The starting design was a 66-residue minibinder set against a HAD-IIIA family hydrolase from Arthrobacter sp. ISL-30. Every structure and outcome here came from computer prediction, and none was tested experimentally.

Target sequence: MAVLFDCDGTLIETTASSGDPDAITPLPAAAAVLAGLRALGYRTGILKNQPEIGRGLLAWHEVEAANRRIEALLGSFDVWRICPHTRDEGCPCRIPKPGMILSAAAKLGLPPRNIIVIGTTGRDMVAAAAAGSRGILIPGASTLRADIAVAKEVAQDLHQALELIVGSRGQERSPRRVSRPRPTSRAAGA

Starting binder: NLSDDDLSYYILVYLYMNDLLIGGANIDWYIDEDGNVVAEFSRDGEIIATQIITKEEFEKFRKEFQ

The predicted pose of the binder on its target:
């Protein structure tokens, strides 16, 4: 089992200074929740859209320095997947496409059904669904109502996300129709 | 008019809400000559399934989803 985070808004505060190691501020629960997951035998990873690379605004070595700072603060991650492409390049990896999740699963030697994706947007949730993975939404300040409508599981914060993850380890807690979203149908067009 | 991100998102939400995702597959798409969305699922570089969303159905979905 592995848990992959869309880092900004789930593990660290969202910042305008992308790529600056000194601007990285972990959320208060991030270190404790990661330690708990790792102690339970979960592998951990980061998924990140980093379009500043494709725009020529950041070099890979600057992104790598920021990522090393994240690991200094939160511990090592078993996998990193960073999409450098801009939103208009049509790449296979940029969320909401599932490519980074599938690639991370392959690197870890895990089937996609054993991957849990934690993010703040509906884009993260449909990327997880497209990969055949479990998604957990943690709503942030910019989370839209439509994002919540596509989420199958919603956690108030990282602690509640951990509770949802641990609660499903038992066989008694089989997810209903793991691959089937509830039809939120035409009536959900709100 | 929409960015690739925005189109990908709407297409993926449509497929998800209609139980048409197959899991474990990469997804790409194109617009055909009639304006229909053709979504292609691939594994290991091979197309394993295709879904077609008519232009009319997709436009209706986008208006209702907002």
């Amino acid at each position: 089992m592995a848990v992959l985070f869309d880092c900004d808004g789930t593990l660290i505060e969202t910042t305008a200074s992308s790529g600056d190691p000194d601007a990285i501020t972990p959320l208060p629960a991030a270190a404790a929740v990661l330690a708990g997951l790792r102690a339970l035998g979960y592998r951990t990873g980061i998924l990140k859209n980093q379009p500043e690379i494709g725009r020529g605004l950041l070099a890979w070595h600057e992104v790598e320095a920021a990522n090393r700072r994240i690991e200094a603060l939160l511990g090592s991650f078993d996998v990193w997947r960073i999409c450098p492409h801009t939103r208009d390049e049509g790449c296979p990896c940029r969320i909401p496409k599932p490519g980074m999740i599938l690639s991370a699963a392959a690197k870890l030697g895990l089937p996609p059904r054993n991957i849990i994706v934690i993010g703040t947007t509906g884009r993260d949730m449909v990327a997880a669904a497209a990969a055949g993975s479990r998604g957990i939404l943690i709503p942030g300040a910019s989370t839209l109502r439509a994002d919540i409508a596509v989420a199958k599981e919603v956690a108030q914060d990282l602690h509640q996300a951990l509770e949802l993850i641990v609660g499903s380890r038992g066989q008694e807690r089989s997810p209903r129709r793991v691959s089937r979203p509830r039809p939120t149908s035409r009536a959900a067009g709100a | 008019n929409l960015s690739d991100d925005d189109l990908s998102y709407y297409i993926l939400v449509y497929l998800y809400m209609n139980d048409l995702l197959i899991g474990g597959a990469n997804i790409d798409w194109y617009i055909d000559e009639d304006g229909n969305v053709v979504a292609e699922f691939s594994r290991d570089g091979e197309i394993i399934a295709t879904q077609i969303i008519t232009k009319e159905e997709f436009e209706k979905f986008r208006k209702e989803f907002q």

The binder laid its first helix along the target. At one end, its Asp5 formed a salt bridge with target Arg94, and its Asp6 with Arg87 and Arg123. Further along, binder Tyr9, Leu12, Val13 and Tyr16 covered a largely nonpolar surface that included target Pro96, Val126, Ala129 and Val150. Outside the helix, binder Leu21, Gly24 and Phe65 added contacts, and Asp28 paired with target Lys97.

## Step 1: L21Y

At first pass, L21Y seemed to hurt predicted binding badly. The binder's loop residue Leu21 had rested on target Ala129 and Ala130, and with tyrosine there the binder could not be placed reliably. A large, polar-tipped ring may suit that small nonpolar patch poorly.

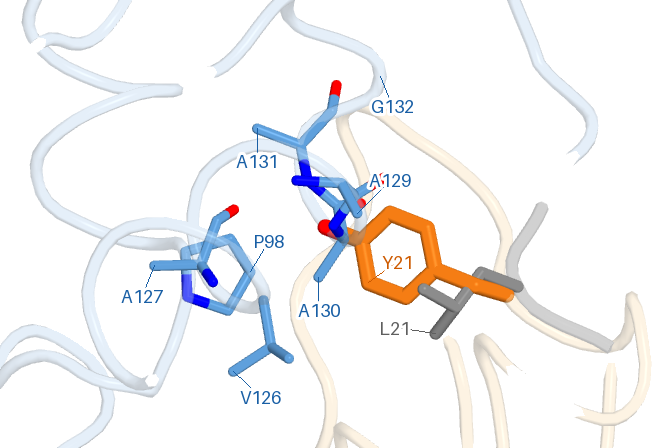
L21Y overlaid on the earlier pose near target Ala129 and Ala130, with the old side chain gray, the new one orange and target residues blue. The close-ups each come from a single predicted structure, whose polar contacts are dashed; the description keeps to bonds found in a majority of the models.

## Step 2: L21M+N26T

The predicted effect of L21M+N26T, judged against the starting design, was a large reduction in binding. No dependable pose emerged. Methionine kept position 21 nonpolar but lacked leucine's branched shape, while binder Asn26, on the first strand, had only skimmed the target around Pro98. Either replacement could have been responsible.

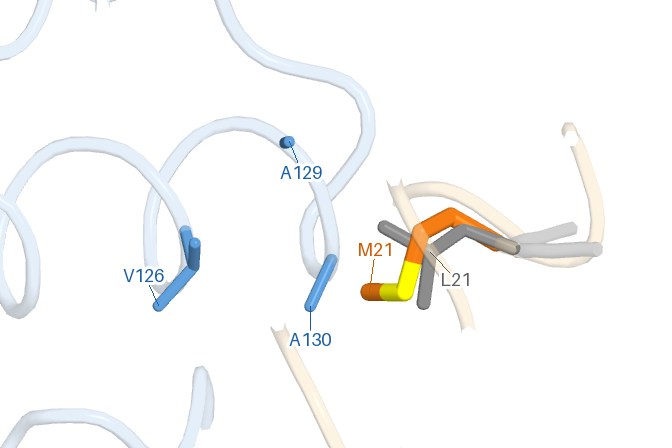
L21M overlaid on the earlier pose beside target Val126, Ala129 and Ala130.

## Step 3: D4E+A25R

Carrying D4E+A25R, the design was expected to be a far weaker binder. Binder Asp4 had lain lightly against target Arg87 and Asp88, and Ala25 against Pro98, Leu102 and Ala130. Both side chains grew longer and the pose became uncertain, but such faint contacts did not explain why.

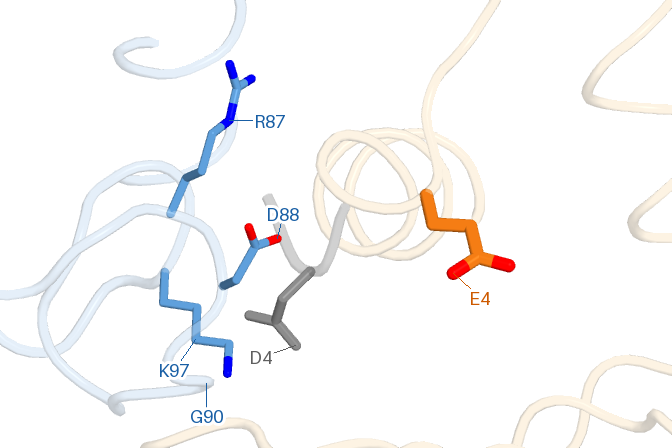
D4E overlaid on the earlier pose near target Arg87, Asp88 and Lys97.

## Step 4: V13A

Modelled engagement of the target strengthened with V13A, which became the best design so far. Val13, in the binder's first helix, had pressed against target Val150, whereas alanine merely grazed it and Val126. Binder Met17 now reached Val150 and Gly24 gained a backbone hydrogen bond to target Ala130, although Tyr9 lost contact with Pro96. The smaller side chain may have let its neighbours settle more favorably.

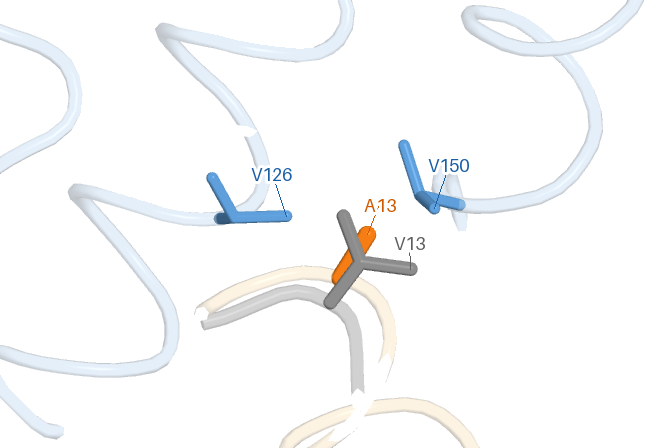
V13A beside target Val126 and Val150.

## Step 5: Y9V+M17L

Evaluating Y9V+M17L on top of V13A suggested much poorer binding, with no trustworthy pose. Binder Tyr9 had lain across target Gly122, Arg123 and Val126 and hydrogen-bonded to Asp147. Valine has neither that reach nor a hydroxyl, though altering Met17 at target Val150 may also have mattered.

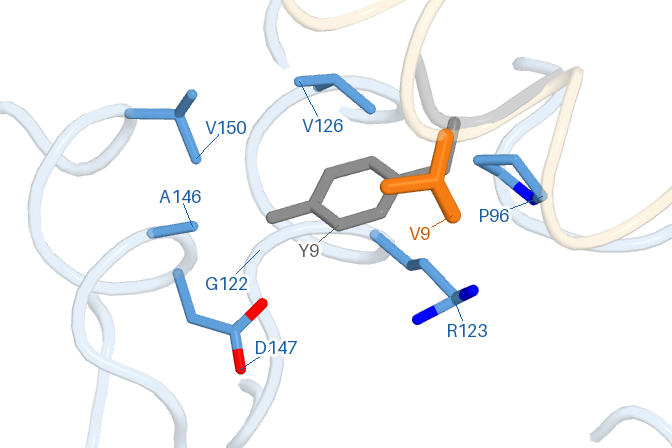
Y9V overlaid on the earlier pose near target Gly122, Arg123, Val126 and Asp147.

## Step 6: W29F

With W29F, the binder was predicted to bind much worse. Trp29, on its first strand, had only brushed target Lys97, and phenylalanine met Pro183 instead. Binder Asp28 lost its salt bridge to Lys97, and Ser3 its contact with Arg87. Tryptophan may therefore have helped position other residues.

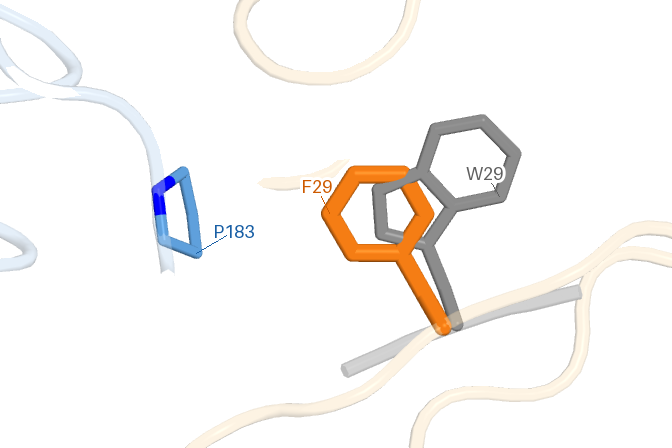
W29F near target Pro183, with the old binder laid onto the new pose.

## Step 7: D5A+F65H

On a first look, D5A+F65H seemed very damaging to predicted binding, and the binder's placement was unresolved. Alanine removed the charge that paired binder Asp5 with target Arg94. Histidine put a more polar ring where binder Phe65 had covered target Ala146 and Val150. Both were plausible costs.

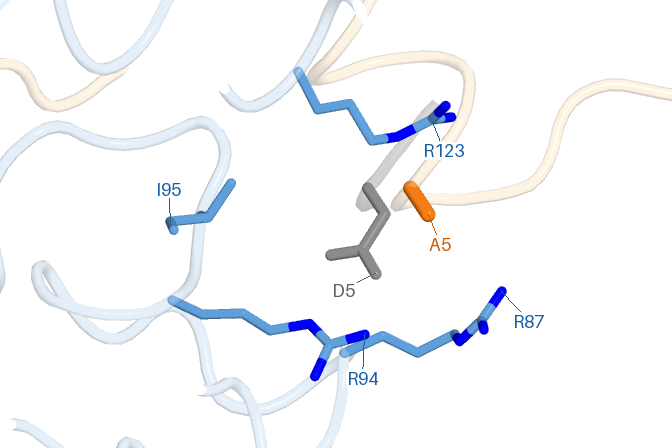
D5A overlaid on the earlier pose near target Arg87, Arg94 and Arg123.

## Step 8: Y16A+N26D

Against the best design so far, Y16A+N26D brought a steep reduction in computed binding and left no credible pose. Alanine could hardly span target Ala129, Val150 and Lys152 as binder Tyr16 had. Aspartate also brought charge near target Pro98 and Leu102, so the cause remained ambiguous.

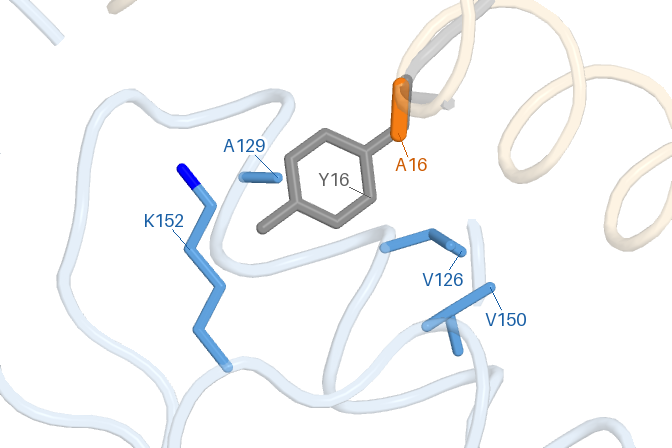
Y16A overlaid on the earlier pose near target Ala129, Val150 and Lys152.

## Step 9: D6E

The design carrying D6E was predicted to be a much weaker binder. Binder Asp6 had formed a salt bridge with target Arg123. Glutamate kept the charge and added one methylene group, yet no reliable pose remained, suggesting that side-chain length mattered here.

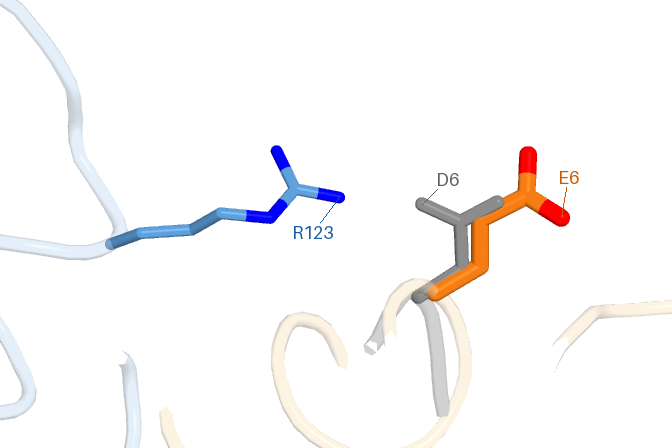
D6E overlaid on the earlier pose beside target Arg123.

## Step 10: D5I+G23F

Predicted engagement waned sharply with D5I+G23F, and the binder's position was uncertain. Isoleucine could not reproduce binder Asp5's salt bridge to target Arg94. Phenylalanine meanwhile added bulk at loop residue Gly23, which had skirted target Ala129 through Gly132. Their effects could not be separated.

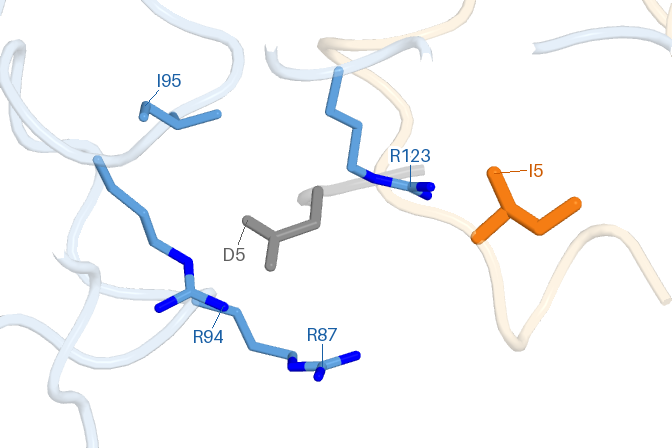
D5I overlaid on the earlier pose near target Arg87, Arg94 and Arg123.

## Step 11: D5W

Assessing D5W suggested far poorer binding, and the binder adopted a different pose. Where Asp5 had met target Arg87 and Arg94, tryptophan lay against Val150 and Lys152 and hydrogen-bonded to the Val150 backbone. This lone replacement implied that the aspartate helped fix the binder's orientation.

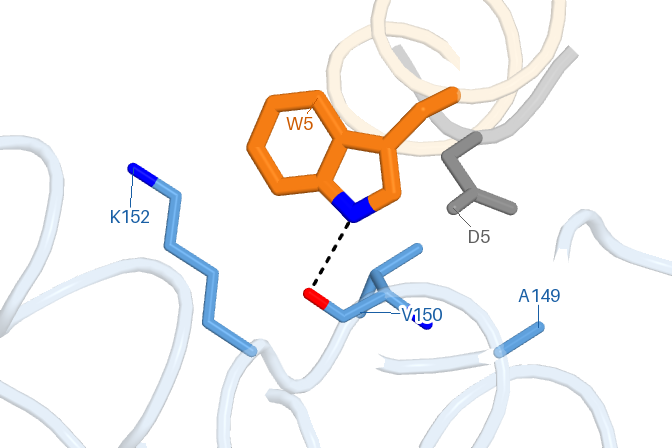
D5W near target Val150 and Lys152, with the old binder laid onto the new pose.

## Step 12: D19Q+I22Q

With D19Q+I22Q, the binder was expected to bind far worse. Neither loop position touched the target consistently before or after, and binder Tyr16 even gained a hydrogen bond to the backbone of target Val150. The contacts did not account for this result.

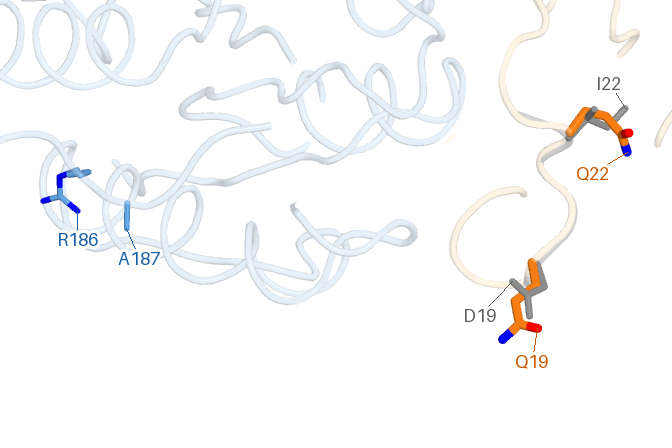
D19Q+I22Q shown with target Arg186 and Ala187.

## Step 13: S8D+I27F

At first pass, S8D+I27F seemed to help predicted binding, and it joined V13A in the best design so far. In the binder's helix, Asp8 kept serine's contact with target Pro96 and added Lys97. On the strand, Phe27 kept isoleucine's contact with Pro98 and also reached Lys97. An acid could complement lysine's charge, and a ring could cover its hydrocarbon stem, but neither replacement was tested alone.

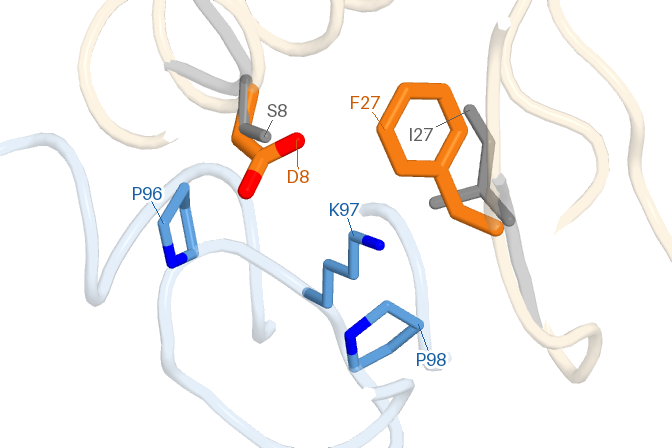
S8D+I27F beside target Pro96, Lys97 and Pro98.

## Step 14: L12F+Q51E

Judged against this updated design, L12F+Q51E greatly reduced predicted binding and gave no dependable pose. Binder Leu12 had sat against target Pro96 and Val126, where phenylalanine may have been too bulky. Gln51, on the binder's third strand, had no lasting target contact, but an indirect effect remained possible.

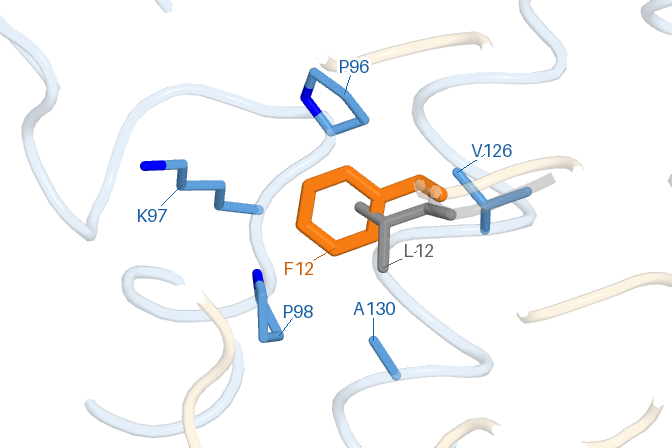
L12F overlaid on the earlier pose near target Pro96 and Val126.

## Step 15: S3N+Y16D

Carrying S3N+Y16D, the design was probably a far weaker binder in the prediction, which could not settle on its placement. Binder Ser3 had hydrogen-bonded to target Arg87, a geometry asparagine might not match. Aspartate swapped Tyr16's ring for a short, charged group beside nonpolar target Ala129 and Val150.

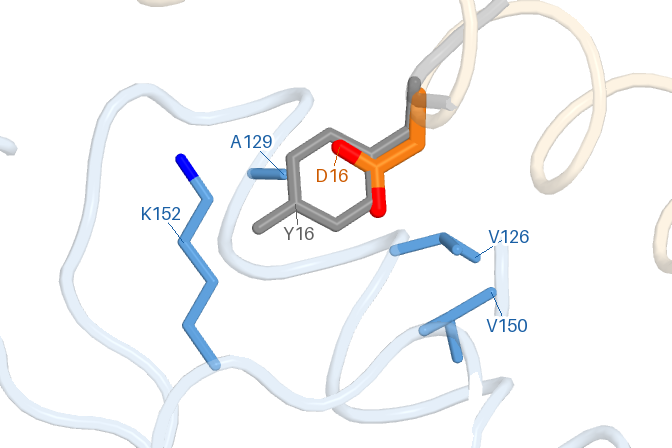
Y16D overlaid on the earlier pose near target Ala129, Val150 and Lys152.

## Step 16: D5L

Computed engagement fell steeply with D5L. Binder Asp5 had by now bridged both target Arg94 and Arg123, whereas leucine, similar in shape but uncharged, held no consistent contact. The pose shifted, parting binder Tyr9 from target Asp147 and Phe27 from Pro98. As with D5W, the lost charge seemed the likely cause.

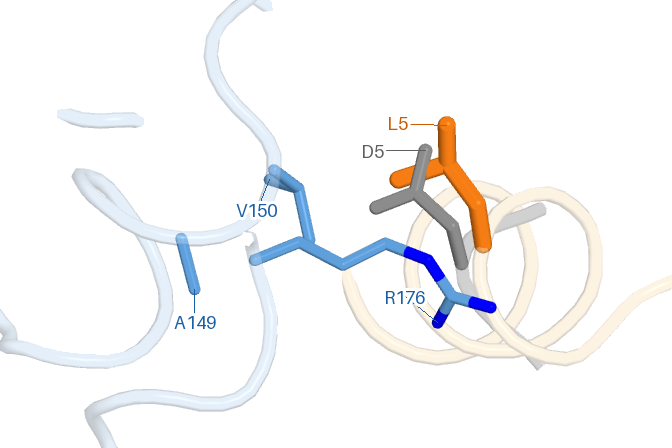
D5L shown with target Ala149, Val150 and Arg176, with the old binder laid onto the new pose.

## Step 17: Y9E+Y16S

Evaluating Y9E+Y16S suggested much poorer binding, in a shifted pose. Binder Glu9 gained hydrogen bonds around target Thr121 and a salt bridge to Arg123, but put negative charge near Asp147, tyrosine's former partner. Ser16 kept only the Val150 contact. Binder Asp4 gained a salt bridge to Arg87, while Asp6 lost its own to Arg123. The new polar contacts apparently could not make up for two missing rings.

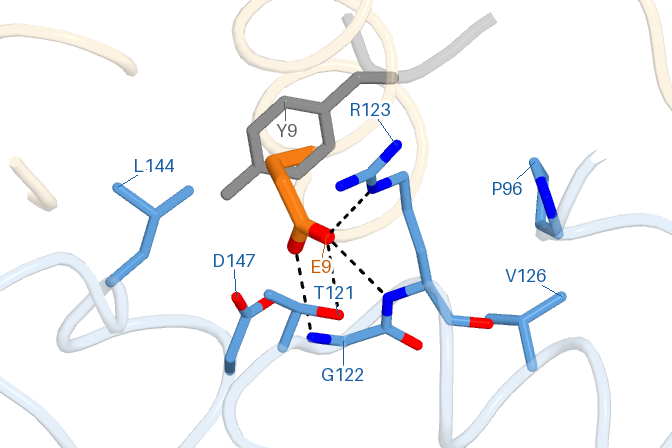
Y9E among target Thr121, Gly122, Arg123 and Asp147.

## Step 18: L21F+F65L

With L21F+F65L, the binder was predicted to bind much worse and could not be positioned reliably. Position 21 grew against target Ala129 and Ala130, while position 65 shrank against Ala146 and Val150. Both stayed nonpolar, so shape may have mattered at either site.

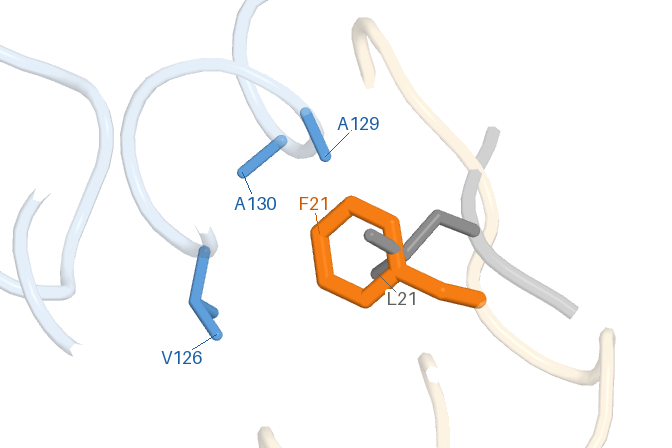
L21F overlaid on the earlier pose near target Val126, Ala129 and Ala130.

## The resulting design

The best design overall came from step 13 and carried S8D+V13A+I27F. Its interface was modelled with confidence, and it was predicted to bind far better than the starting design.

Final binder: NLSDDDLDYYILAYLYMNDLLIGGANFDWYIDEDGNVVAEFSRDGEIIATQIITKEEFEKFRKEFQ

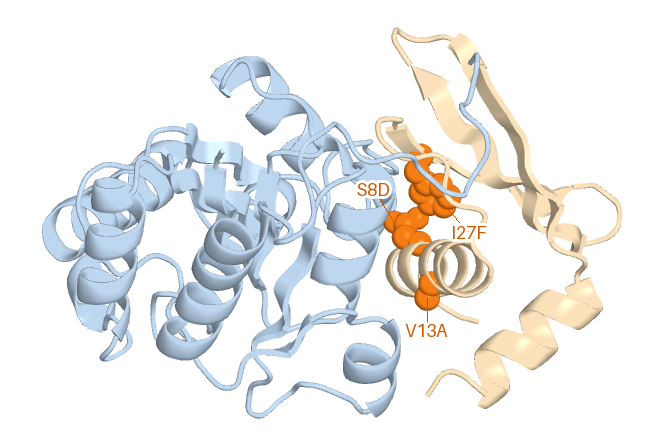
The whole final complex, with the target pale blue, the binder pale orange and side chains that differ from the start as orange spheres.

The predictions favored acidic binder residues facing the target's basic patch: Asp5 at Arg94 and Arg123, Asp6 at Arg123, and Asp28 at Lys97. They also favored Asp8 and Phe27, as a pair, along target Pro96 to Pro98.

On the more nonpolar surface, they favored a small residue at binder position 13, flanked by Tyr9 reaching target Asp147, Leu12 on Pro96 and Val126, and Tyr16 and Met17 on Val150. Binder Leu21 and the Gly24 backbone met the target around Ala130, and Phe65 covered Ala146 and Val150. The evidence for keeping residues 9, 12, 16, 17 and 65 came only from paired replacements.

The clearest things to avoid, according to the predictions, were hydrophobic residues at binder position 5, the longer glutamate at 6, tyrosine at 21, and phenylalanine in place of Trp29, even though that tryptophan made little target contact.